The starting design is an 83-residue helical minibinder that lays its fourth helix across the strands of an 8-oxo-dGTP diphosphatase from Gammaproteobacteria, with its fifth helix alongside. The structures and binding effects described here all come from computation, not experiment.

Target: MIRLQVVAGILQKRTGEVLITERVDDGPFHGLWEFPGGKIRTDESIGDALARELFEEIGILPTATEHFIHLQHDYPDRQVEIDFFIVERWKNEPAGLEGQQMSWIDIAALDASMLLPANKPVIKALRQRYAGGAAGTNSYNPQQSGEINQP

Starting design: MRRSAEEYRRSPAYEALRRKLAELLVGLGMSPEKAERLANSPRLKDIVDDVVIQFVRLEAGGAAISPENARLVEEIDELARRL

Folding the sequences together gives this model.
Amino acid sequence: MIRLQVVAGILQKRTGEVLITERVDDGPFHGLWEFPGGKIRTDESIGDALARELFEEIGILPTATEHFIHLQHDYPDRQVEIDFFIVERWKNEPAGLEGQQMSWIDIAALDASMLLPANKPVIKALRQRYAGGAAGTNSYNPQQSGEINQP
Amino acid sequence: MRRSAEEYRRSPAYEALRRKLAELLVGLGMSPEKAERLANSPRLKDIVDDVVIQFVRLEAGGAAISPENARLVEEIDELARRL
């Protein structure tokens, strides 16, 4: 079975905002917003792929990540898999190294029509995870992620 | 002997892929002119991967995907792998 594997990172600030980036490639989804990421290469671990894509696209080095959601579909001769990670800590300031715009956005605002509609399952999952209310709940809980939130 | 990129693109499988991709993109609301340009892209297989990836996300989110579009995506993916 041939596999097409994709990884994406959801960078989240301590204040709860998440990073989305605008697609600038001349493709069918030009100008729509998404979480940064890309295809996993042959003989590349998922962790290495996440680090490589985030470094190439936005210049950051993830240092604390948590697997968040796995999506897949089995076509007749190919499996397509997409894994999203919450990135809780990183080094360097994010920058649009491929010319893309970036935006830090509250999870509650993510259902805007300008996002790729395909991000809806991830946005729903983010809202459910942090659904303790928009008004300053403990929905952002690094202890439950299993990663150390300290420097 | 290596074939040129233009000769490769004219295979029956490649032409079928190009036509089905353009049909899908128009069906999703893209102008016929842009759909044709993307279907003729030298990065056609990357565009197919991108479309397939987005459909996985749409299905996972419970989006209403027409049976016609779902079938087109499967046919597009199958044709792309023959290339």

Early in the fourth helix, the binder's Asp46, Asp49 and Asp50 form salt bridges with the target's Lys39, Arg78 and Arg23. Further along, its Val52, Ile53, Val56 and Arg57 rest on a largely hydrophobic surface that includes the target's Leu4, Tyr75, Val80 and Ile82. On one flank the binder cradles the target loop bearing Pro28 and Phe29; on the other, its fifth helix meets the target's Tyr75, Asp77 and Arg78.

The first design, Q54A, is predicted to bind much more weakly than the start. The binder's Gln54 lies against the target's Phe29, and with alanine there, no reliable binding mode emerges. A methyl group is probably too short to fill the space beside the ring.

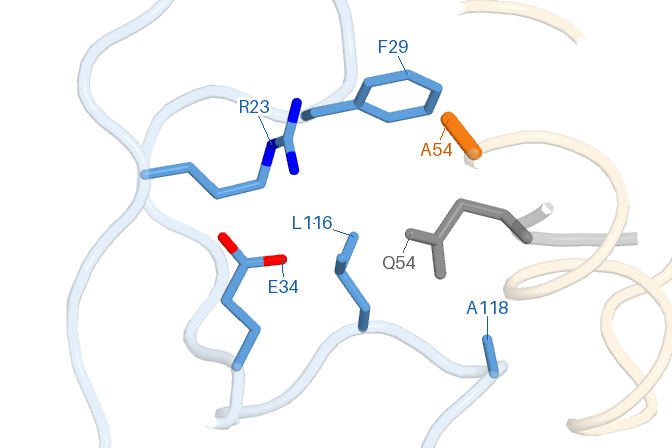
Q54A near the target's Phe29, Leu116 and Ala118, with the old side chain gray, the new one orange and target residues blue. These views use one predicted model apiece and draw its polar contacts as dashes; the discussion ignores those that don't recur across predictions.

With D50S and G61N together, predicted binding is far weaker, and the binder's placement is again uncertain. Its Asp50 pairs with the target's Arg23 and touches Phe29, while its Gly61 only grazes the target's Pro121. Losing the salt bridge is a plausible cause, though the two mutations cannot be separated.

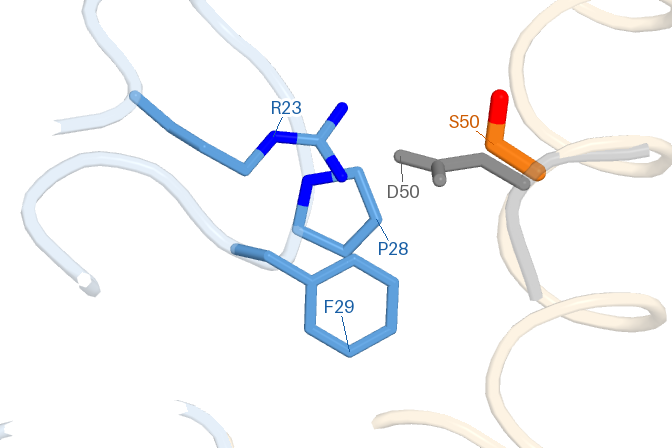
D50S, with the variant superimposed on the earlier pose, beside the target's Arg23, Pro28 and Phe29.

Combining D50W with G61V is also expected to hurt badly, leaving no trustworthy pose. Tryptophan adds bulk and removes the charge facing the target's Arg23, although valine in place of the binder's glycine may contribute.

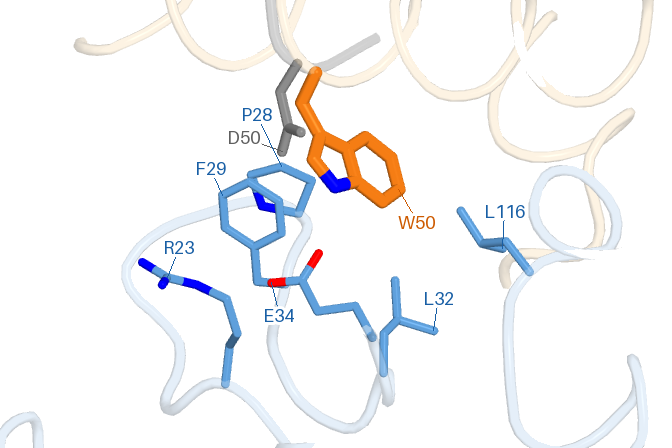
D50W among the target's Arg23, Pro28, Phe29 and neighbouring residues.

The design carrying L58M and R81M is predicted to bind more tightly and becomes the running best. The binder's Leu58 touches the target's Pro117 and Ala118, whereas Met58 touches Pro117. On the fifth helix, Met81 gives up arginine's salt bridge to the target's Asp77 but lies against Ile2, Asp77 and Arg78. Broader packing and the removal of a positive charge near that arginine may help, but neither mutation is tested alone.

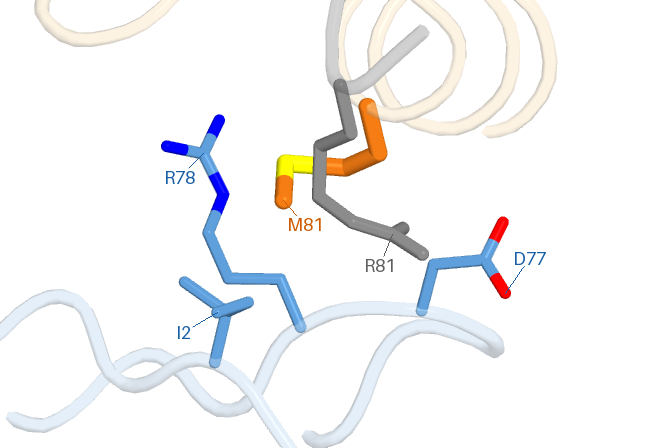
R81M beside the target's Ile2, Asp77 and Arg78.

Q54M with E59V leaves predicted binding about the same, so neither is kept. The binder's Met54 retains glutamine's contacts with the target's Phe29 and Ala118 and adds Leu116, while Val59 loses glutamate's hydrogen bond to the target's His73. The effects may cancel or both be small. Alongside the alanine result, this suggests that length matters more than polarity at position 54.

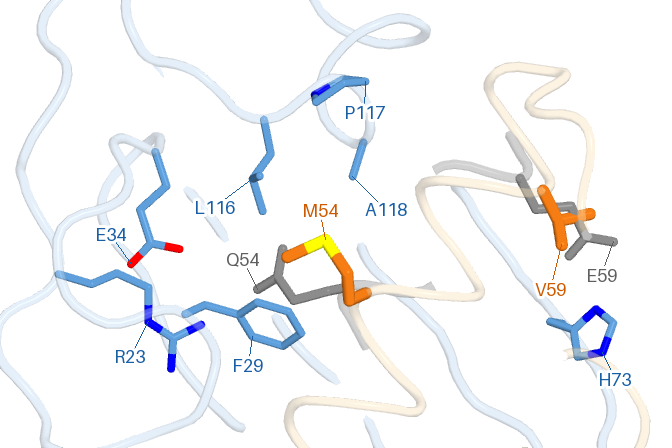
Q54M and E59V with the target's Phe29, His73, Leu116 and Ala118.

D50Q alone is predicted to diminish binding sharply. The binder loses its salt bridge to the target's Arg23 and has no dependable pose. Since nothing else changes, the aspartate itself appears important, despite sitting near the like charge of the target's Asp25.

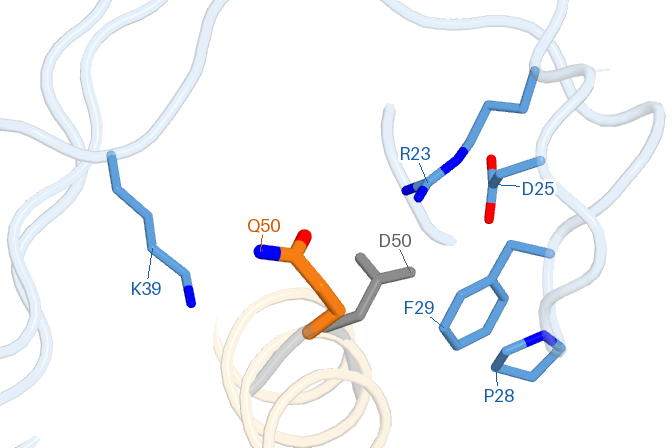
D50Q, with the variant overlaid on the earlier pose, near the target's Arg23, Asp25 and Phe29.

For V56Y, predicted binding is much weaker. The binder's Val56 nestles against the target's Gln72, His73, Val80 and Ile82. Tyrosine instead touches Leu4 and Val80 and hydrogen-bonds to Arg78, while the binder shifts and its Asp46 loses the salt bridge to the target's Lys39. The ring seems too large for the original seat.

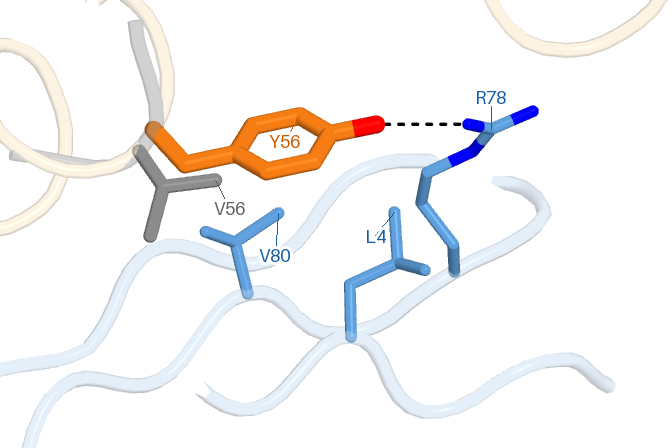
V56Y, with the old binder superimposed on the new pose, by the target's Leu4, Arg78 and Val80.

V52I is expected to hurt binding. Both valine and isoleucine lean on the target's Tyr75, so the contacts offer little explanation; there may simply be no room for another carbon.

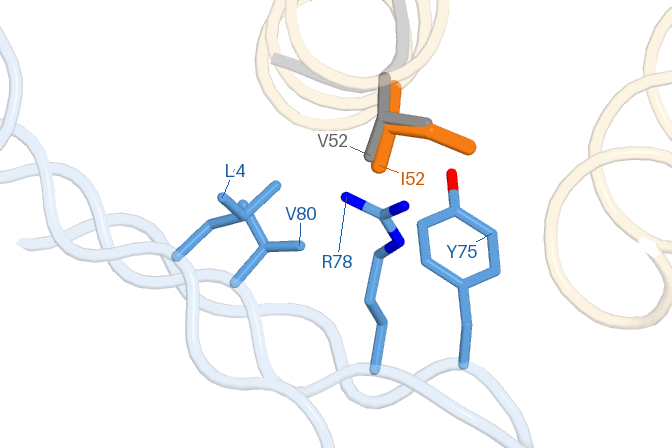
V52I beside the target's Tyr75, Arg78 and Val80.

F55Y makes no appreciable difference to predicted binding and is not retained. Either ring on the binder merely brushes the target's Tyr75, and the added hydroxyl finds no partner on the target.

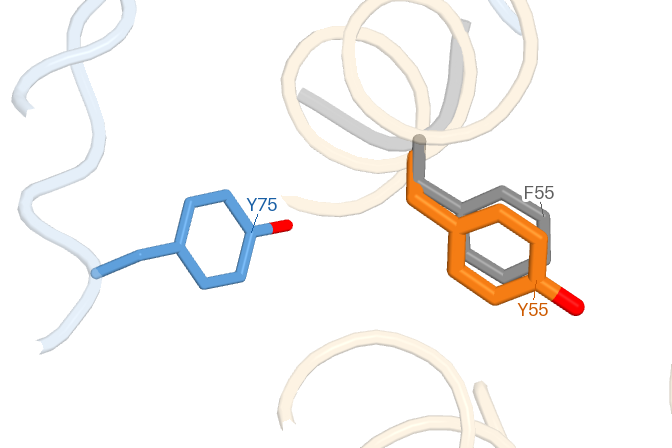
F55Y near the target's Tyr75.

The design with M30L and V73F is predicted to bind far more weakly. The binder's Leu30 still meets the target's Pro28, and its Phe73 still meets Tyr75. However, the binder's Val52 and Glu74 lose touch with that tyrosine, and its Gln54 with the target's Ala118. Crowding by the new ring could explain this, but the leucine may share the responsibility.

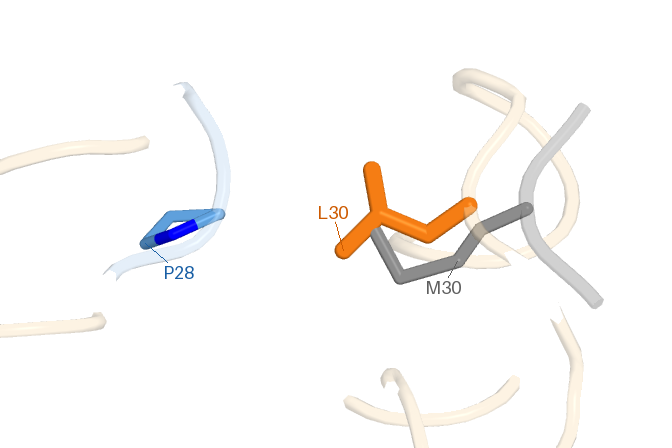
M30L against the target's Pro28.

R57M is predicted to boost binding and joins the running best. The binder's Arg57 lies among the target's Leu71, Ile82, Phe84 and Ala118 without a salt bridge. Methionine keeps these neighbours and adds Asn119. It probably supplies similar reach without the cost of holding an unpaired charge in a greasy pocket.

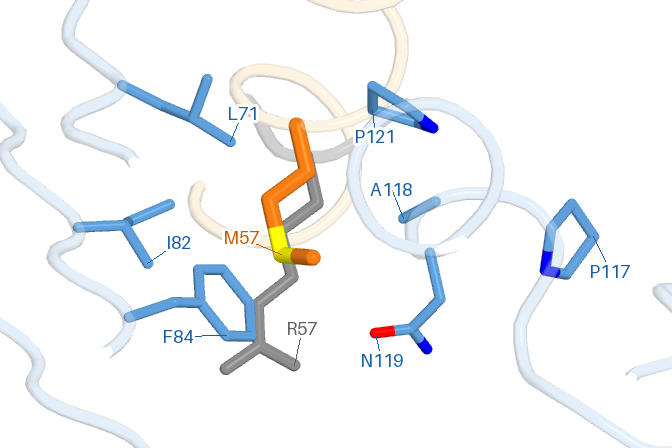
R57M among the target's Leu71, Ile82, Phe84, Ala118 and Asn119.

With V52L, predicted binding is weaker. Leucine keeps the contact with the target's Tyr75, adds a backbone hydrogen bond to it, and trades Val80 for Arg78. Meanwhile the binder's Glu74 leaves that tyrosine, and its Asp77 comes close to the target's own Asp77. As with isoleucine, a larger side chain seems to fit less well.

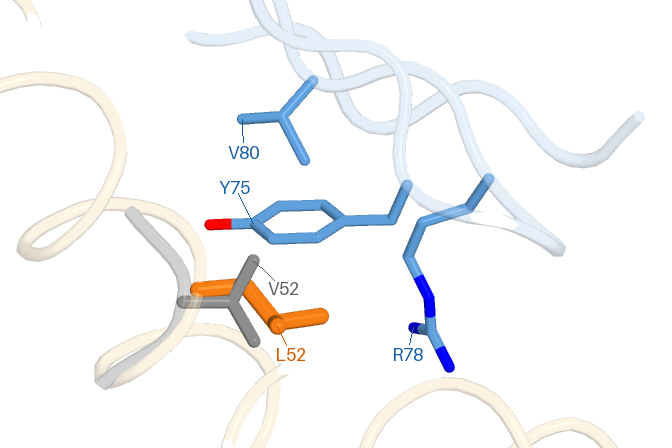
V52L with the target's Tyr75, Arg78 and Val80.

Pairing D50V with V52L is expected to hurt greatly. The binder's Val50 still touches the target's Phe29 but cannot pair with Arg23, and its Leu52 again favors the target's Arg78 over Val80. Packing thins on both flanks, as the binder's Val51 leaves the target's Phe29 and its Met81 leaves Arg78.

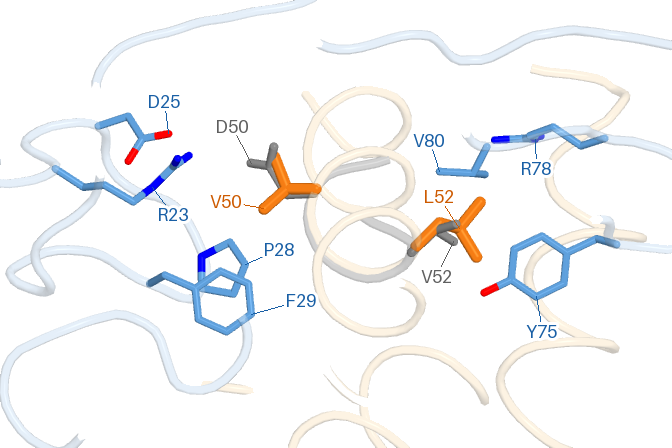
D50V and V52L with the target's Arg23, Phe29, Tyr75 and Arg78.

D50V by itself is predicted to bind more weakly than the running best, though less severely than the pair, suggesting that both mutations carry a cost. Valine rests against the target's Arg23 and Phe29, but nonpolar contact apparently cannot replace the salt bridge. The binder's Asp49 also switches partners, from the target's Arg78 to Arg3.

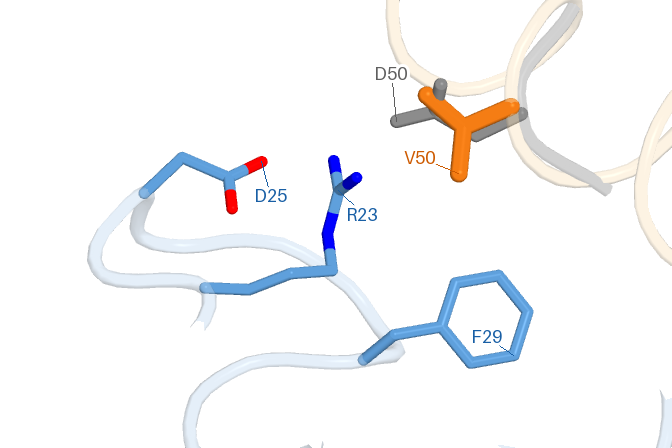
D50V beside the target's Arg23, Asp25 and Phe29.

V56A is predicted to bind more tightly and is carried forward as the running best. Valine touches the target's Gln72, His73, Tyr75, Val80 and Ile82; alanine keeps only Val80. The binder's Ala60 now reaches the target's Gln72, while its Glu59 loses the hydrogen bond to His73. These contacts alone do not explain the gain, but taken with the tyrosine result, they suggest that a small residue lets the helix settle more comfortably.

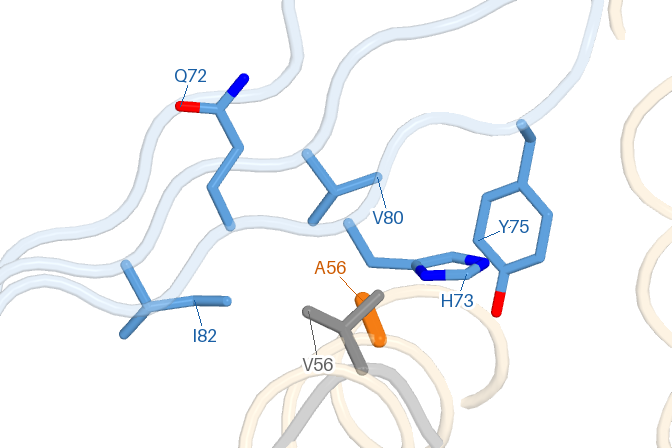
V56A facing the target's Gln72, His73, Tyr75, Val80 and Ile82.

F55I is predicted to diminish binding greatly. Isoleucine, like phenylalanine, hardly reaches the target's Tyr75, so direct contact does not account for it. Because tyrosine is tolerated here, an aromatic ring may support the binder's own fold in a way that a beta-branched side chain cannot.

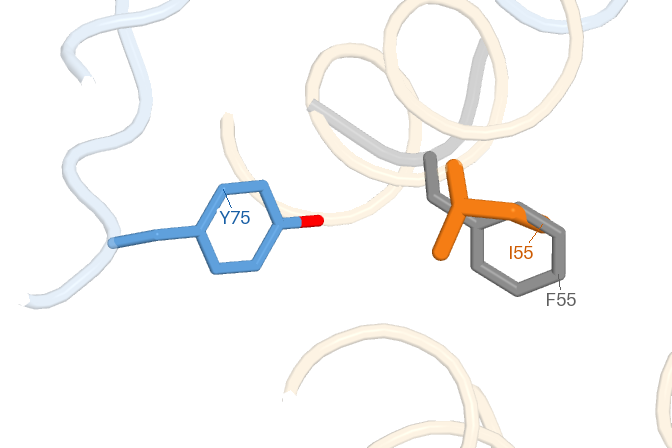
F55I near the target's Tyr75.

With D50Q and D77Y, predicted binding is weaker. In this design the binder's Gln50 hydrogen-bonds to the target's Arg23 and Asp25 and still touches Phe29, but it offers no charge. The binder's Tyr77 keeps aspartate's packing on the target's Tyr75 and Arg78, yet that arginine loses its salt bridges to both binder positions 77 and 49. The lost charge pairing probably matters, though the tyrosine's own effect is not isolated.

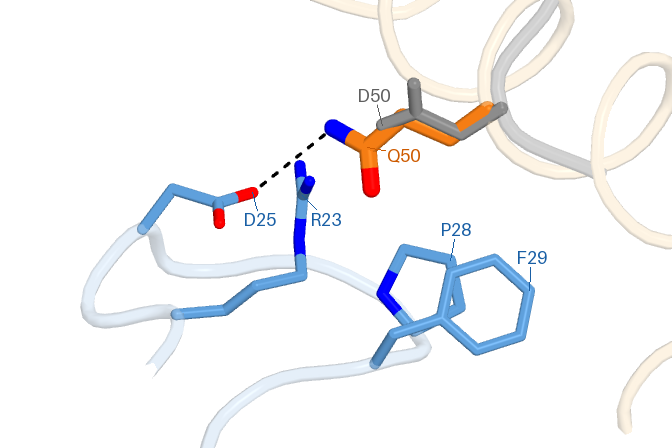
D50Q with the target's Arg23, Asp25, Pro28 and Phe29.

The best design overall therefore carries V56A, R57M, L58M and R81M. It is predicted to bind much more tightly than the start, with a confidently modelled interface.

Final design: MRRSAEEYRRSPAYEALRRKLAELLVGLGMSPEKAERLANSPRLKDIVDDVVIQFAMMEAGGAAISPENARLVEEIDELAMRL

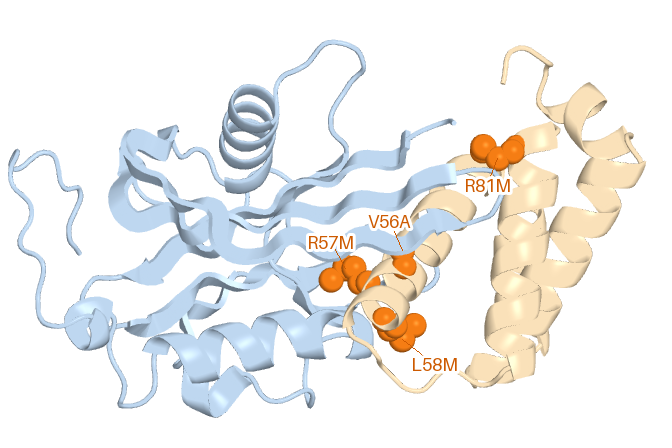
The final complex, with the target pale blue, the binder pale orange and the side chains that differ from the start as orange spheres.

For this target, the predictions favor a helix with an acidic beginning and a closely fitted nonpolar face. The binder's Asp50 should stay opposite the target's Arg23, since every design replacing it fares worse. Its Asp46, Asp49 and Asp77 provide further charge pairing with the target's Lys39 and Arg78. Binder position 57 suits methionine in the pocket around the target's Leu71, Ile82 and Phe84, and position 54 suits a long side chain against the target's Phe29. The methionines at 58 and 81 are favored as a pair.

Where the helix meets the strands, the predictions favor restraint: valine at binder position 52 against the target's Tyr75, and alanine at 56 against Val80. Position 55 is best left aromatic, although it scarcely contacts the target. The changes to avoid are removing the charge at 50, enlarging 52, cutting 54 back to alanine, and putting isoleucine at 55 or a bulky ring at 56.